# Design review: an antibody Fv against a DUF2508 protein

The target was a DUF2508 domain-containing protein from Eubacteriales.

Target sequence: MAIFKKEQTQKPAGEASSFTRRQLLEDLYLTKNALDTAYANFEAVVDPDLIDCYTYEIYSVQKRYKFLLEQAKQMDLQTFF

Starting Fv (heavy chain H: and light chain L:, each numbered sequentially): VH: QVQLKQSDAELVKPGASVKISCKASGYTFTDYYIHWVKQKPEQGLDWIGYINPEDGTAKYNEKFKDKVTLTADKSSSTASMHLNSLTSEDSAVYFCKRPEIFSEYWGQGTTLTVSS VL: DILMTQSHKFMSTSVGDRVSITCKASQDDDTLLAWYQQKPGRSPKVLIYSETLRDTGVPDRFTGSGSGTDFTLTISNVQSEDLTDYFCQQSDSTSATFGVGTKLELK

Predicted starting complex, target first:
Amino acid sequence: MAIFKKEQTQKPAGEASSFTRRQLLEDLYLTKNALDTAYANFEAVVDPDLIDCYTYEIYSVQKRYKFLLEQAKQMDLQTFF
Amino acid sequence: QVQLKQSDAELVKPGASVKISCKASGYTFTDYYIHWVKQKPEQGLDWIGYINPEDGTAKYNEKFKDKVTLTADKSSSTASMHLNSLTSEDSAVYFCKRPEIFSEYWGQGTTLTVSS
Amino acid sequence: DILMTQSHKFMSTSVGDRVSITCKASQDDDTLLAWYQQKPGRSPKVLIYSETLRDTGVPDRFTGSGSGTDFTLTISNVQSEDLTDYFCQQSDSTSATFGVGTKLELK
């Protein structure tokens, strides 16, 4: 689980905070696209094993998306985006 | 599913006050800020300020701080903007919006006309 | 406060063409730039976040680029529904400033 490091951020100088905001926006973008793809794949299949597969994928990606949204709250991104 | 439904157009006289409302649905109202934006024809958009519906705290563009008061009512999921001492310069379309990364929604706009 | 300048209030183009709309910030501050589209009588709609990231459902013919003080929205293969108003917005965690807009018209 090492790739999801909890960040207790000390907000650095303003230049660093805009870089961090861009990074988080990119992660949200990629994760949103993955979620849309998972829903599209789910809607396209009828095989019971594939339905289960995409159901778990949707849940997994939803959790990552919610985690990233919580990080965005911590950085005040939602005040303007 | 997310909707911001704004109150109807207003025609008012100079010196009066008006309240423009923005009713939110389809999401948890207290989880997101509500911003307000003014649009005059050919002058573009001016950011007015925002309110946090959870605790009612607001921030104002300095340009509007003496003109505008923002409020939020959790029980009705409604944000409101009160404009005082109206003049012809206040005639504009006013929008509420819910900002969020890849999930930004706007109200339909409320036209305010201040005429003598 | 940052001034956002869109040097062309009007630009003429034809369906199928490629057009670039520019936006210039008065200073290179620690802010993020977005592009908005607005059709007559409608509310603004965000197209691009953070200089380059397309919002959900925005066609890939819309491309954002630029850095520092100079930013560009490029529309390839212009469609008739693209003939409307575009404006930029620069923001930080405390404020936002909009450009006055560029109207894209049929030649």

All structures and outcomes here come from computation, not from an assay.

## The light-chain loops

The L:serine 95 to tryptophan mutant was predicted to bind the target about as well as the starting design, the first incumbent. Neither side chain kept a steady contact from this CDR-L3 position, although the pose moved and H:Pro99 met target Gln78.

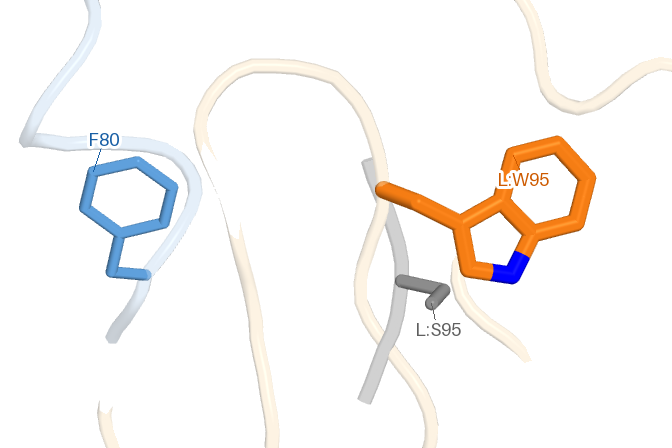
L:serine 95 to tryptophan near target Phe80, with the old side chain gray, the new one orange and the target blue. Only one of the repeated predictions is pictured each time, with dashes for its possible hydrogen bonds; some don't hold up in repeat predictions, and the text doesn't count them.

After L:threonine 31 to serine, the binder was expected to bind as before. This CDR-L1 residue hydrogen-bonded to target Arg22 through its backbone, which serine did equally well.

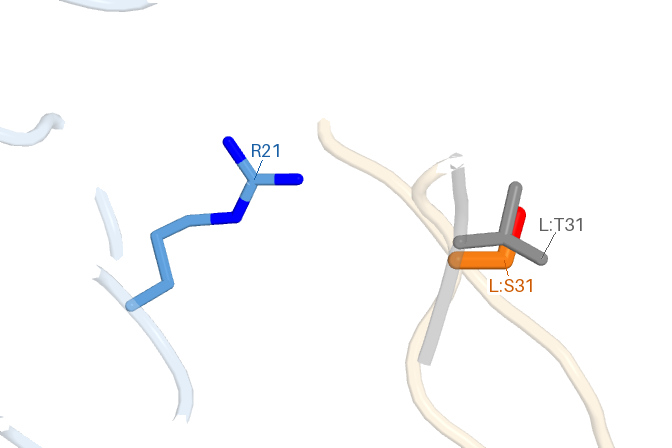
L:threonine 31 to serine, with target Arg21.

With L:leucine 53 to tyrosine and L:serine 93 to glutamate, the modelled hold was neither firmer nor looser than the incumbent's. L:Leu53 had rested on target Leu25 and Tyr29, and the L:Ser93 backbone had bonded to Thr79. The mutant could not be placed reliably, leaving its contacts unknown.

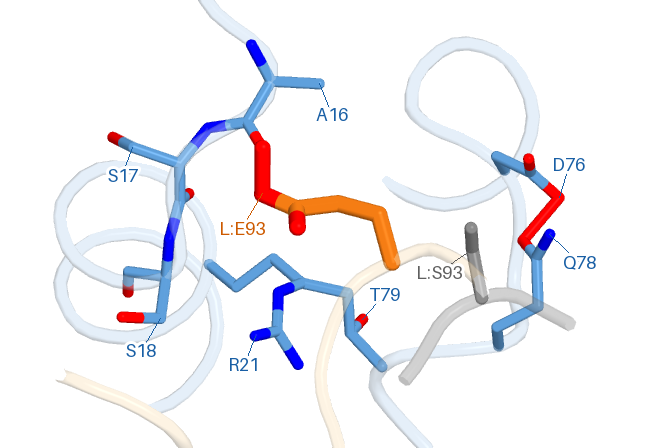
L:serine 93 to glutamate, with target Ser18, Arg21, Thr79 and neighbours.

Predicted affinity following L:aspartate 30 to tyrosine turned out lower. The aspartate had hydrogen-bonded to target Ser18 and, through its backbone, to Arg21. A bulky ring may have suited this polar spot poorly, but no dependable pose emerged to confirm it.

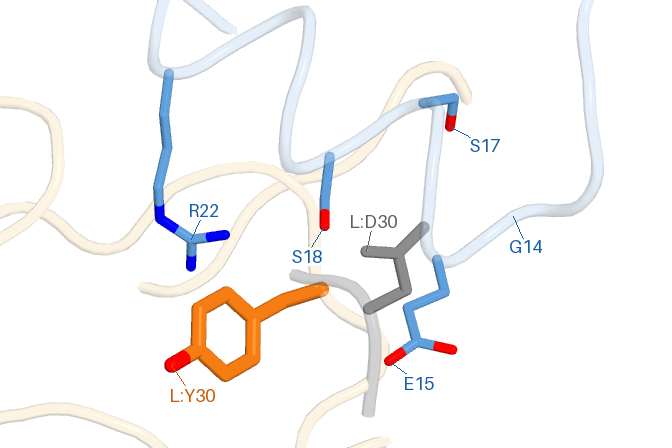
L:aspartate 30 to tyrosine, laid onto the earlier pose near target Ser17, Ser18 and Arg22.

## The heavy-chain loops and Gln78

The H:tyrosine 32 to valine mutant was expected to bind far more avidly and became the incumbent. The CDR-H1 tyrosine had made no steady contact, and valine only grazed target Gln78. The pose shifted, however: H:Tyr33 and H:His35 gained hydrogen bonds to Gln78, while H:Phe102 left Leu28 and Tyr29. Removing the ring probably let the target's C-terminal tail settle differently against the heavy chain.

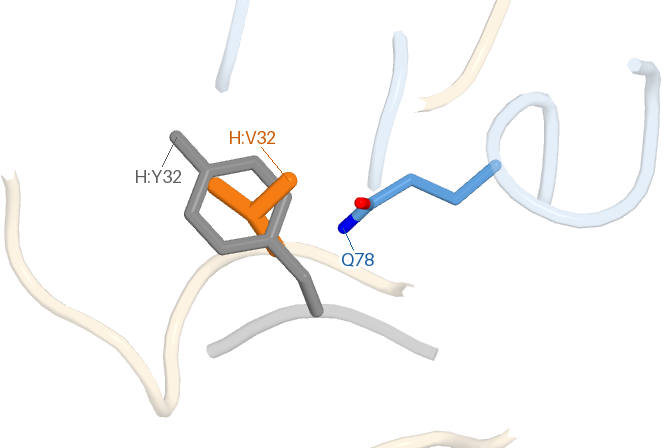
H:tyrosine 32 to valine, with target Gln78.

After H:tyrosine 33 to lysine and H:phenylalanine 102 to serine, the binder was predicted to bind much more loosely. Both rings had lain against target Gln78, with H:Phe102 also touching Leu69. Losing that aromatic surface was a plausible cause, though the mutant's pose was uncertain and neither substitution was tested alone.

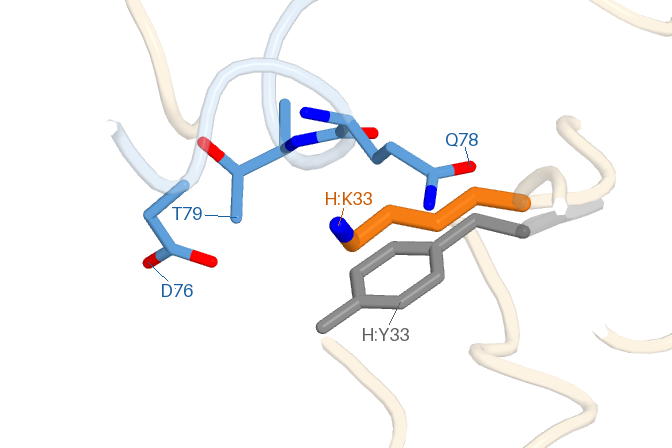
H:tyrosine 33 to lysine, laid onto the earlier pose near target Asp76, Gln78 and Thr79.

## The arginine pair and the terminal phenylalanines

With L:leucine 32 to glutamate and L:glutamine 89 to phenylalanine, the computed hold was far looser. Glutamate formed salt bridges with target Arg21 and Arg22, where leucine had simply packed, and phenylalanine kept glutamine's contact with Phe81. Meanwhile L:Ala96 lost Phe81 and H:Phe102 lost Leu69. The new charge pairs may not have repaid the lost hydrophobic contact, or the added ring may have crowded Phe81.

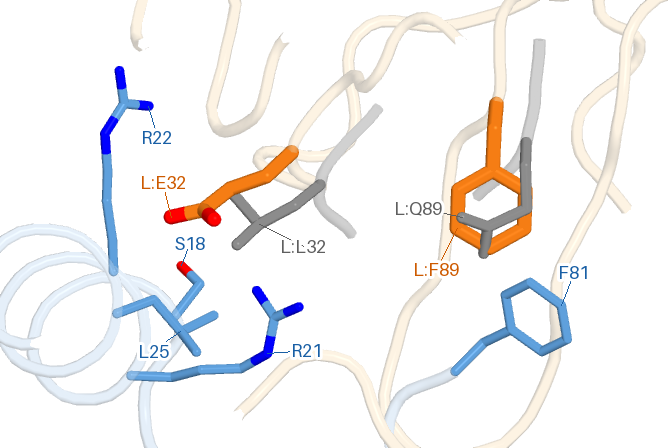
L:leucine 32 to glutamate and L:glutamine 89 to phenylalanine, with target Arg21, Arg22, Leu25 and Phe81.

Predicted affinity following L:serine 93 to arginine was essentially unchanged, so the incumbent stayed. Arginine still touched target Phe80 and added hydrogen bonds to the backbone of Met75 and Asp76. Losses elsewhere, including the H:Glu100 salt bridge to Arg21, may have offset those gains.

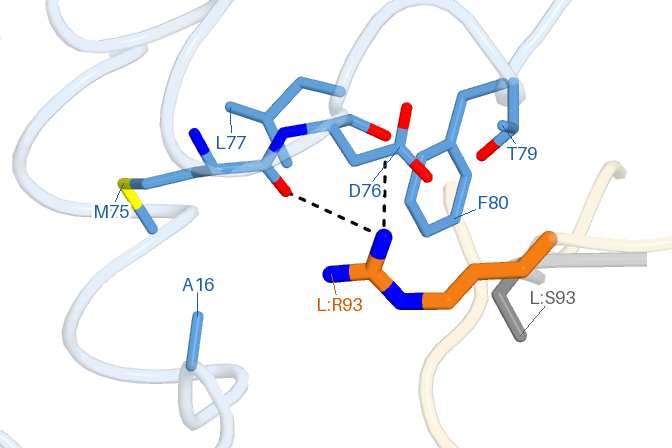
L:serine 93 to arginine, with target Met75, Asp76 and Phe80.

The mutant combining H:aspartate 31 to arginine with L:serine 91 to threonine was expected to bind far less avidly. The aspartate had paired with target Lys73 and made a backbone bond to Gln78, whereas arginine, sharing the lysine's charge, merely brushed Gln78. L:Thr91 engaged Phe80 in place of serine's partner, Arg21. Phe81 also lost H:His35, H:Val37 and H:Trp47, suggesting that it had slipped from its pocket between the chains.

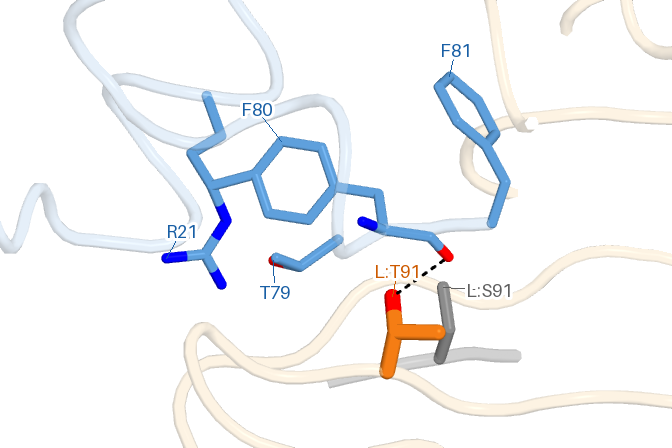
L:serine 91 to threonine, with target Arg21, Thr79, Phe80 and Phe81.

After H:lysine 97 to valine and L:threonine 56 to tyrosine, the binder was predicted to bind more loosely. The long lysine had reached target Phe81, which valine did not. In CDR-L2, tyrosine exchanged threonine's hydrogen bond to Asn33 for a glancing contact with Asp36. The pose moved, and either loss could have mattered.

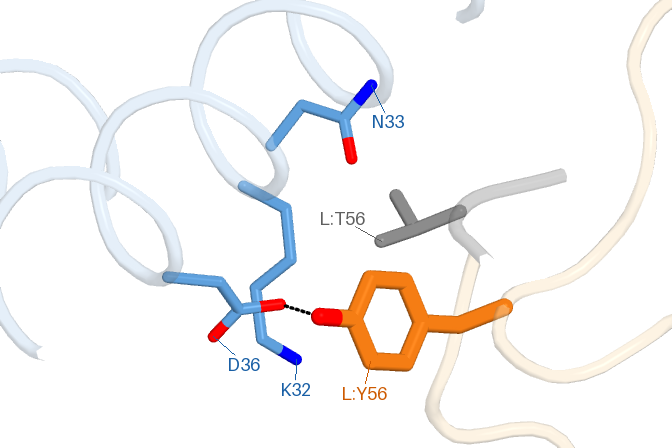
L:threonine 56 to tyrosine, with target Lys32, Asn33 and Asp36.

## The Leu25 and Tyr29 face and nearby CDR-L3

With H:glutamate 100 to methionine and L:tyrosine 49 to tryptophan, the modelled hold was firmer, and this mutant became the incumbent. The CDR-H3 glutamate had bridged to target Arg21 while lying against Leu25, Phe80 and Phe81; methionine rested on Tyr29 instead. The framework tryptophan kept tyrosine's contacts with Leu25 and Tyr29. H:Ile101 and H:Ser103 gained hydrogen bonds to Tyr65 and Asp36, respectively. Removing a charge from greasy surroundings or supplying a broader ring could each have helped.

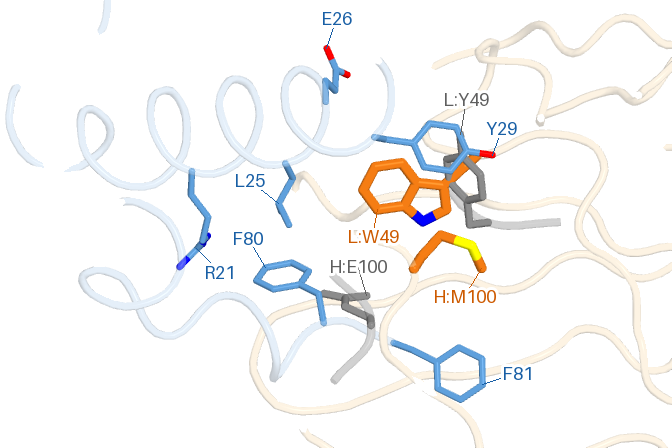
H:glutamate 100 to methionine and L:tyrosine 49 to tryptophan, with target Arg21, Leu25, Tyr29, Phe80 and Phe81.

Predicted affinity following L:serine 93 to histidine stayed about level. Histidine preserved both the backbone bond to target Thr79 and the contact with Phe80, again suggesting that this side chain mattered little.

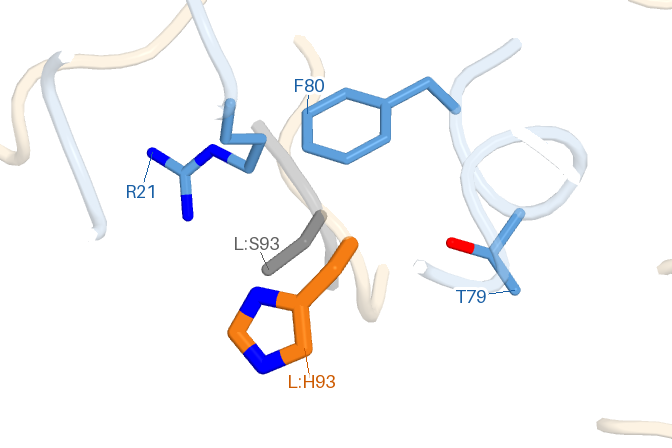
L:serine 93 to histidine, with target Arg21, Thr79 and Phe80.

The mutant pairing L:leucine 32 to isoleucine with L:alanine 96 to valine was expected to bind more avidly and was carried forward. Both positions kept their target partners: Arg22, Leu25 and Phe80 for isoleucine, and Phe81 for valine. H:Met100 and L:Ser91 gained contacts with Phe81, although L:Ser93 lost its bond to Thr79. Together, these modest changes in nonpolar shape probably fitted the tail more snugly.

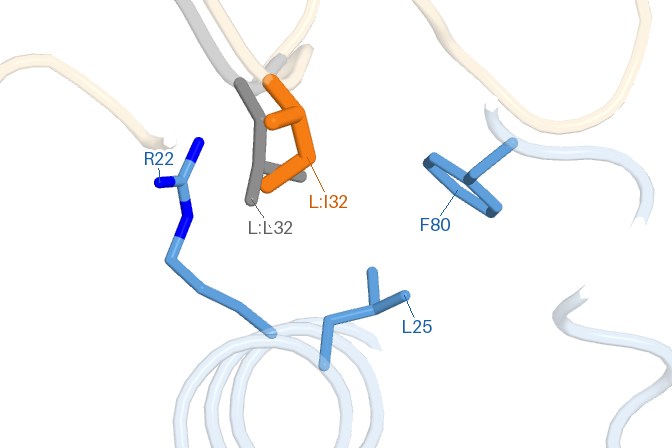
L:leucine 32 to isoleucine, with target Arg22, Leu25 and Phe80.

After L:isoleucine 32 to tyrosine and L:serine 91 to methionine, the binder was predicted to bind far more loosely. Tyrosine retained isoleucine's packing and added hydrogen bonds to the target backbone at Ser18 and Arg22. Methionine lay against Phe80 and Phe81 but gave up serine's hydrogen bond to the Phe81 backbone. H:Met100 left Tyr29 and L:Trp49 left Leu25, so the extra bulk may have disturbed the fit along the helix.

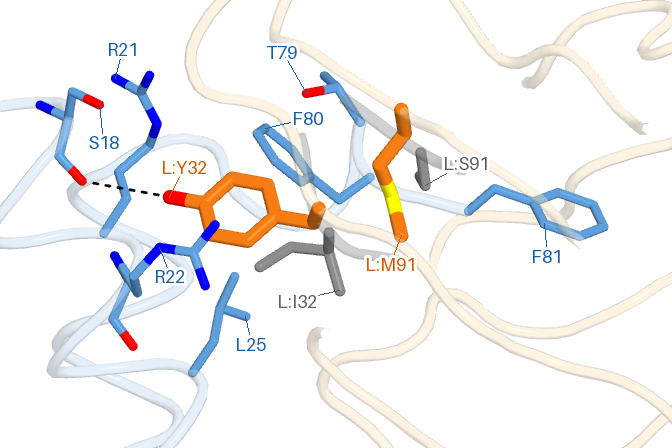
L:isoleucine 32 to tyrosine and L:serine 91 to methionine, with target Ser18, Arg22, Leu25, Phe80 and Phe81.

## The tail and the flanking helix

Judged against the incumbent, the H:proline 99 to leucine mutant had a far looser computed hold. Proline had sat against target Gln78, whereas leucine touched Phe81 in a shifted pose. H:Asp31 and H:Tyr33 lost their bonds to Gln78, and H:Phe102 returned to Leu28 and Tyr29, its partners in the starting design. Proline's rigidity had probably kept CDR-H3 in a shape that suited the tail.

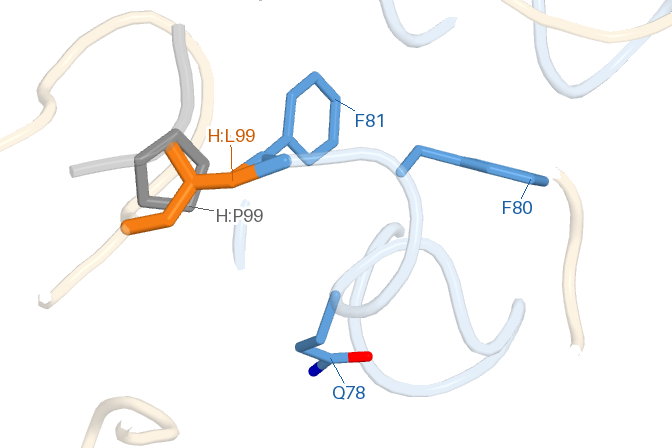
H:proline 99 to leucine, with target Gln78, Phe80 and Phe81.

Predicted affinity following L:serine 50 to glutamine and L:serine 91 to tyrosine came out lower. L:Ser50 had hydrogen-bonded to target Arg22 and Glu26, but glutamine engaged only Arg22. Tyrosine leaned on Phe80 and lost the bond to the Phe81 backbone, while H:Met100 lost Tyr29 and Phe81. Small hydroxyl side chains seemed better suited to these sites, although the pair could not be separated.

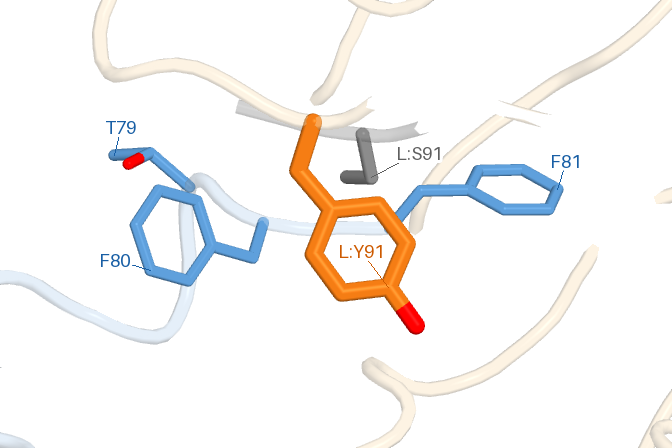
L:serine 91 to tyrosine, with target Thr79, Phe80 and Phe81.

The mutant with L:threonine 31 to tryptophan and L:threonine 56 to asparagine was expected to bind much as the incumbent did, and was not kept. Tryptophan preserved the backbone bond to target Arg22, as serine had. Asparagine still hydrogen-bonded to Asn33, now to its backbone, and traded contact with Asp36 for a bond to Thr37, apparently an even exchange.

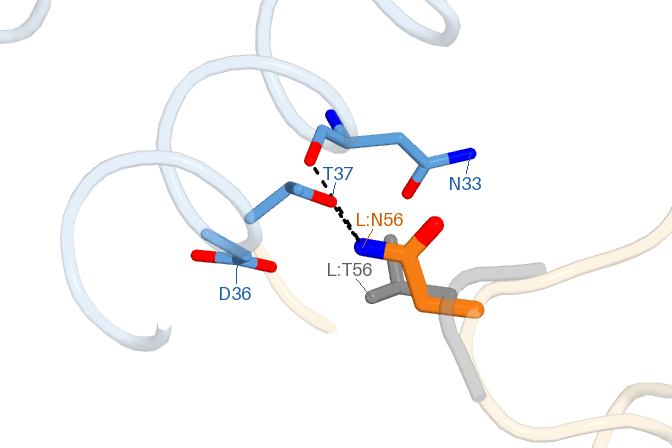
L:threonine 56 to asparagine, with target Asn33, Asp36 and Thr37.

After H:tyrosine 33 to methionine and H:lysine 97 to phenylalanine, the binder was predicted to bind much more loosely. Methionine still touched target Gln78 but lost tyrosine's hydrogen bonds to it and to Asp76, bonding to the Phe81 backbone instead. Phenylalanine, like valine before it, lacked lysine's contact with Phe81. H:His35 and H:Val37 lost Phe81 too, which suggested that the terminal ring had left its pocket.

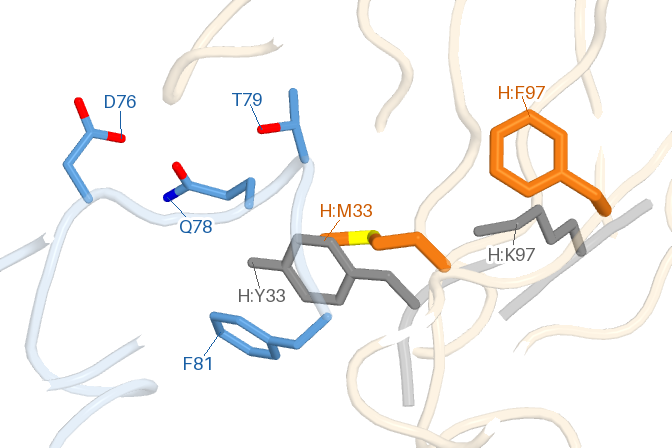
H:tyrosine 33 to methionine and H:lysine 97 to phenylalanine, with target Asp76, Gln78, Thr79 and Phe81.

## What the target wants

The best design carried H:Val32, H:Met100, L:Ile32, L:Trp49 and L:Val96. It had a confidently modelled interface and was predicted to bind far better than the start.

Final Fv: VH: QVQLKQSDAELVKPGASVKISCKASGYTFTDVYIHWVKQKPEQGLDWIGYINPEDGTAKYNEKFKDKVTLTADKSSSTASMHLNSLTSEDSAVYFCKRPMIFSEYWGQGTTLTVSS VL: DILMTQSHKFMSTSVGDRVSITCKASQDDDTILAWYQQKPGRSPKVLIWSETLRDTGVPDRFTGSGSGTDFTLTISNVQSEDLTDYFCQQSDSTSVTFGVGTKLELK

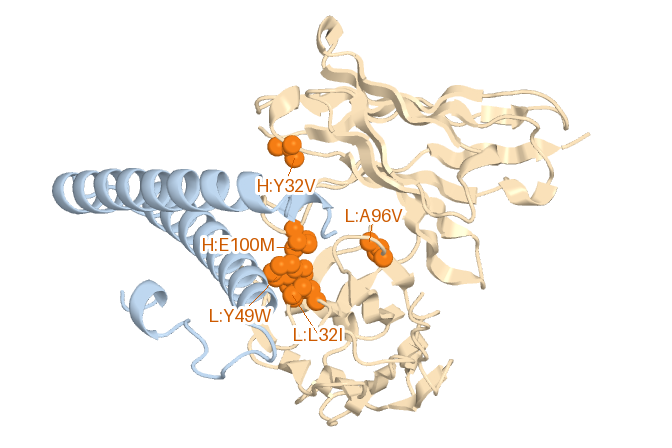
The final complex, with the target pale blue, the binder pale orange and side chains differing from the start as orange spheres.

The predictions favored holding target Phe81 between the two chains, in a pocket that included H:His35, H:Val37, H:Trp47, H:Lys97, L:Gln89 and L:Val96, with the small L:Ser91 bonding to its backbone. Target Gln78 was best served by H:Asp31, H:Tyr33, H:Pro99 and H:Phe102, with valine rather than tyrosine at H:32.

Along the helix, the predictions favored nonpolar cover for target Leu25 and Tyr29 from L:Ile32, L:Trp49 and H:Met100, bordered by polar partners: L:Asp30 and L:Glu51 for Arg22, L:Ser50 for Glu26, and threonine or asparagine at L:56 for Asn33. Positions L:31, L:93 and L:95 tolerated change without benefit.

The clearest substitutions to avoid were leucine at H:99 and tyrosine at L:30. The predictions also disfavored enlarging L:Ser91, replacing H:Tyr33 or H:Lys97, and placing glutamate or tyrosine at L:32, though that evidence came only from paired substitutions. New salt bridges and hydrogen bonds did not reliably raise predicted affinity when the surrounding packing suffered.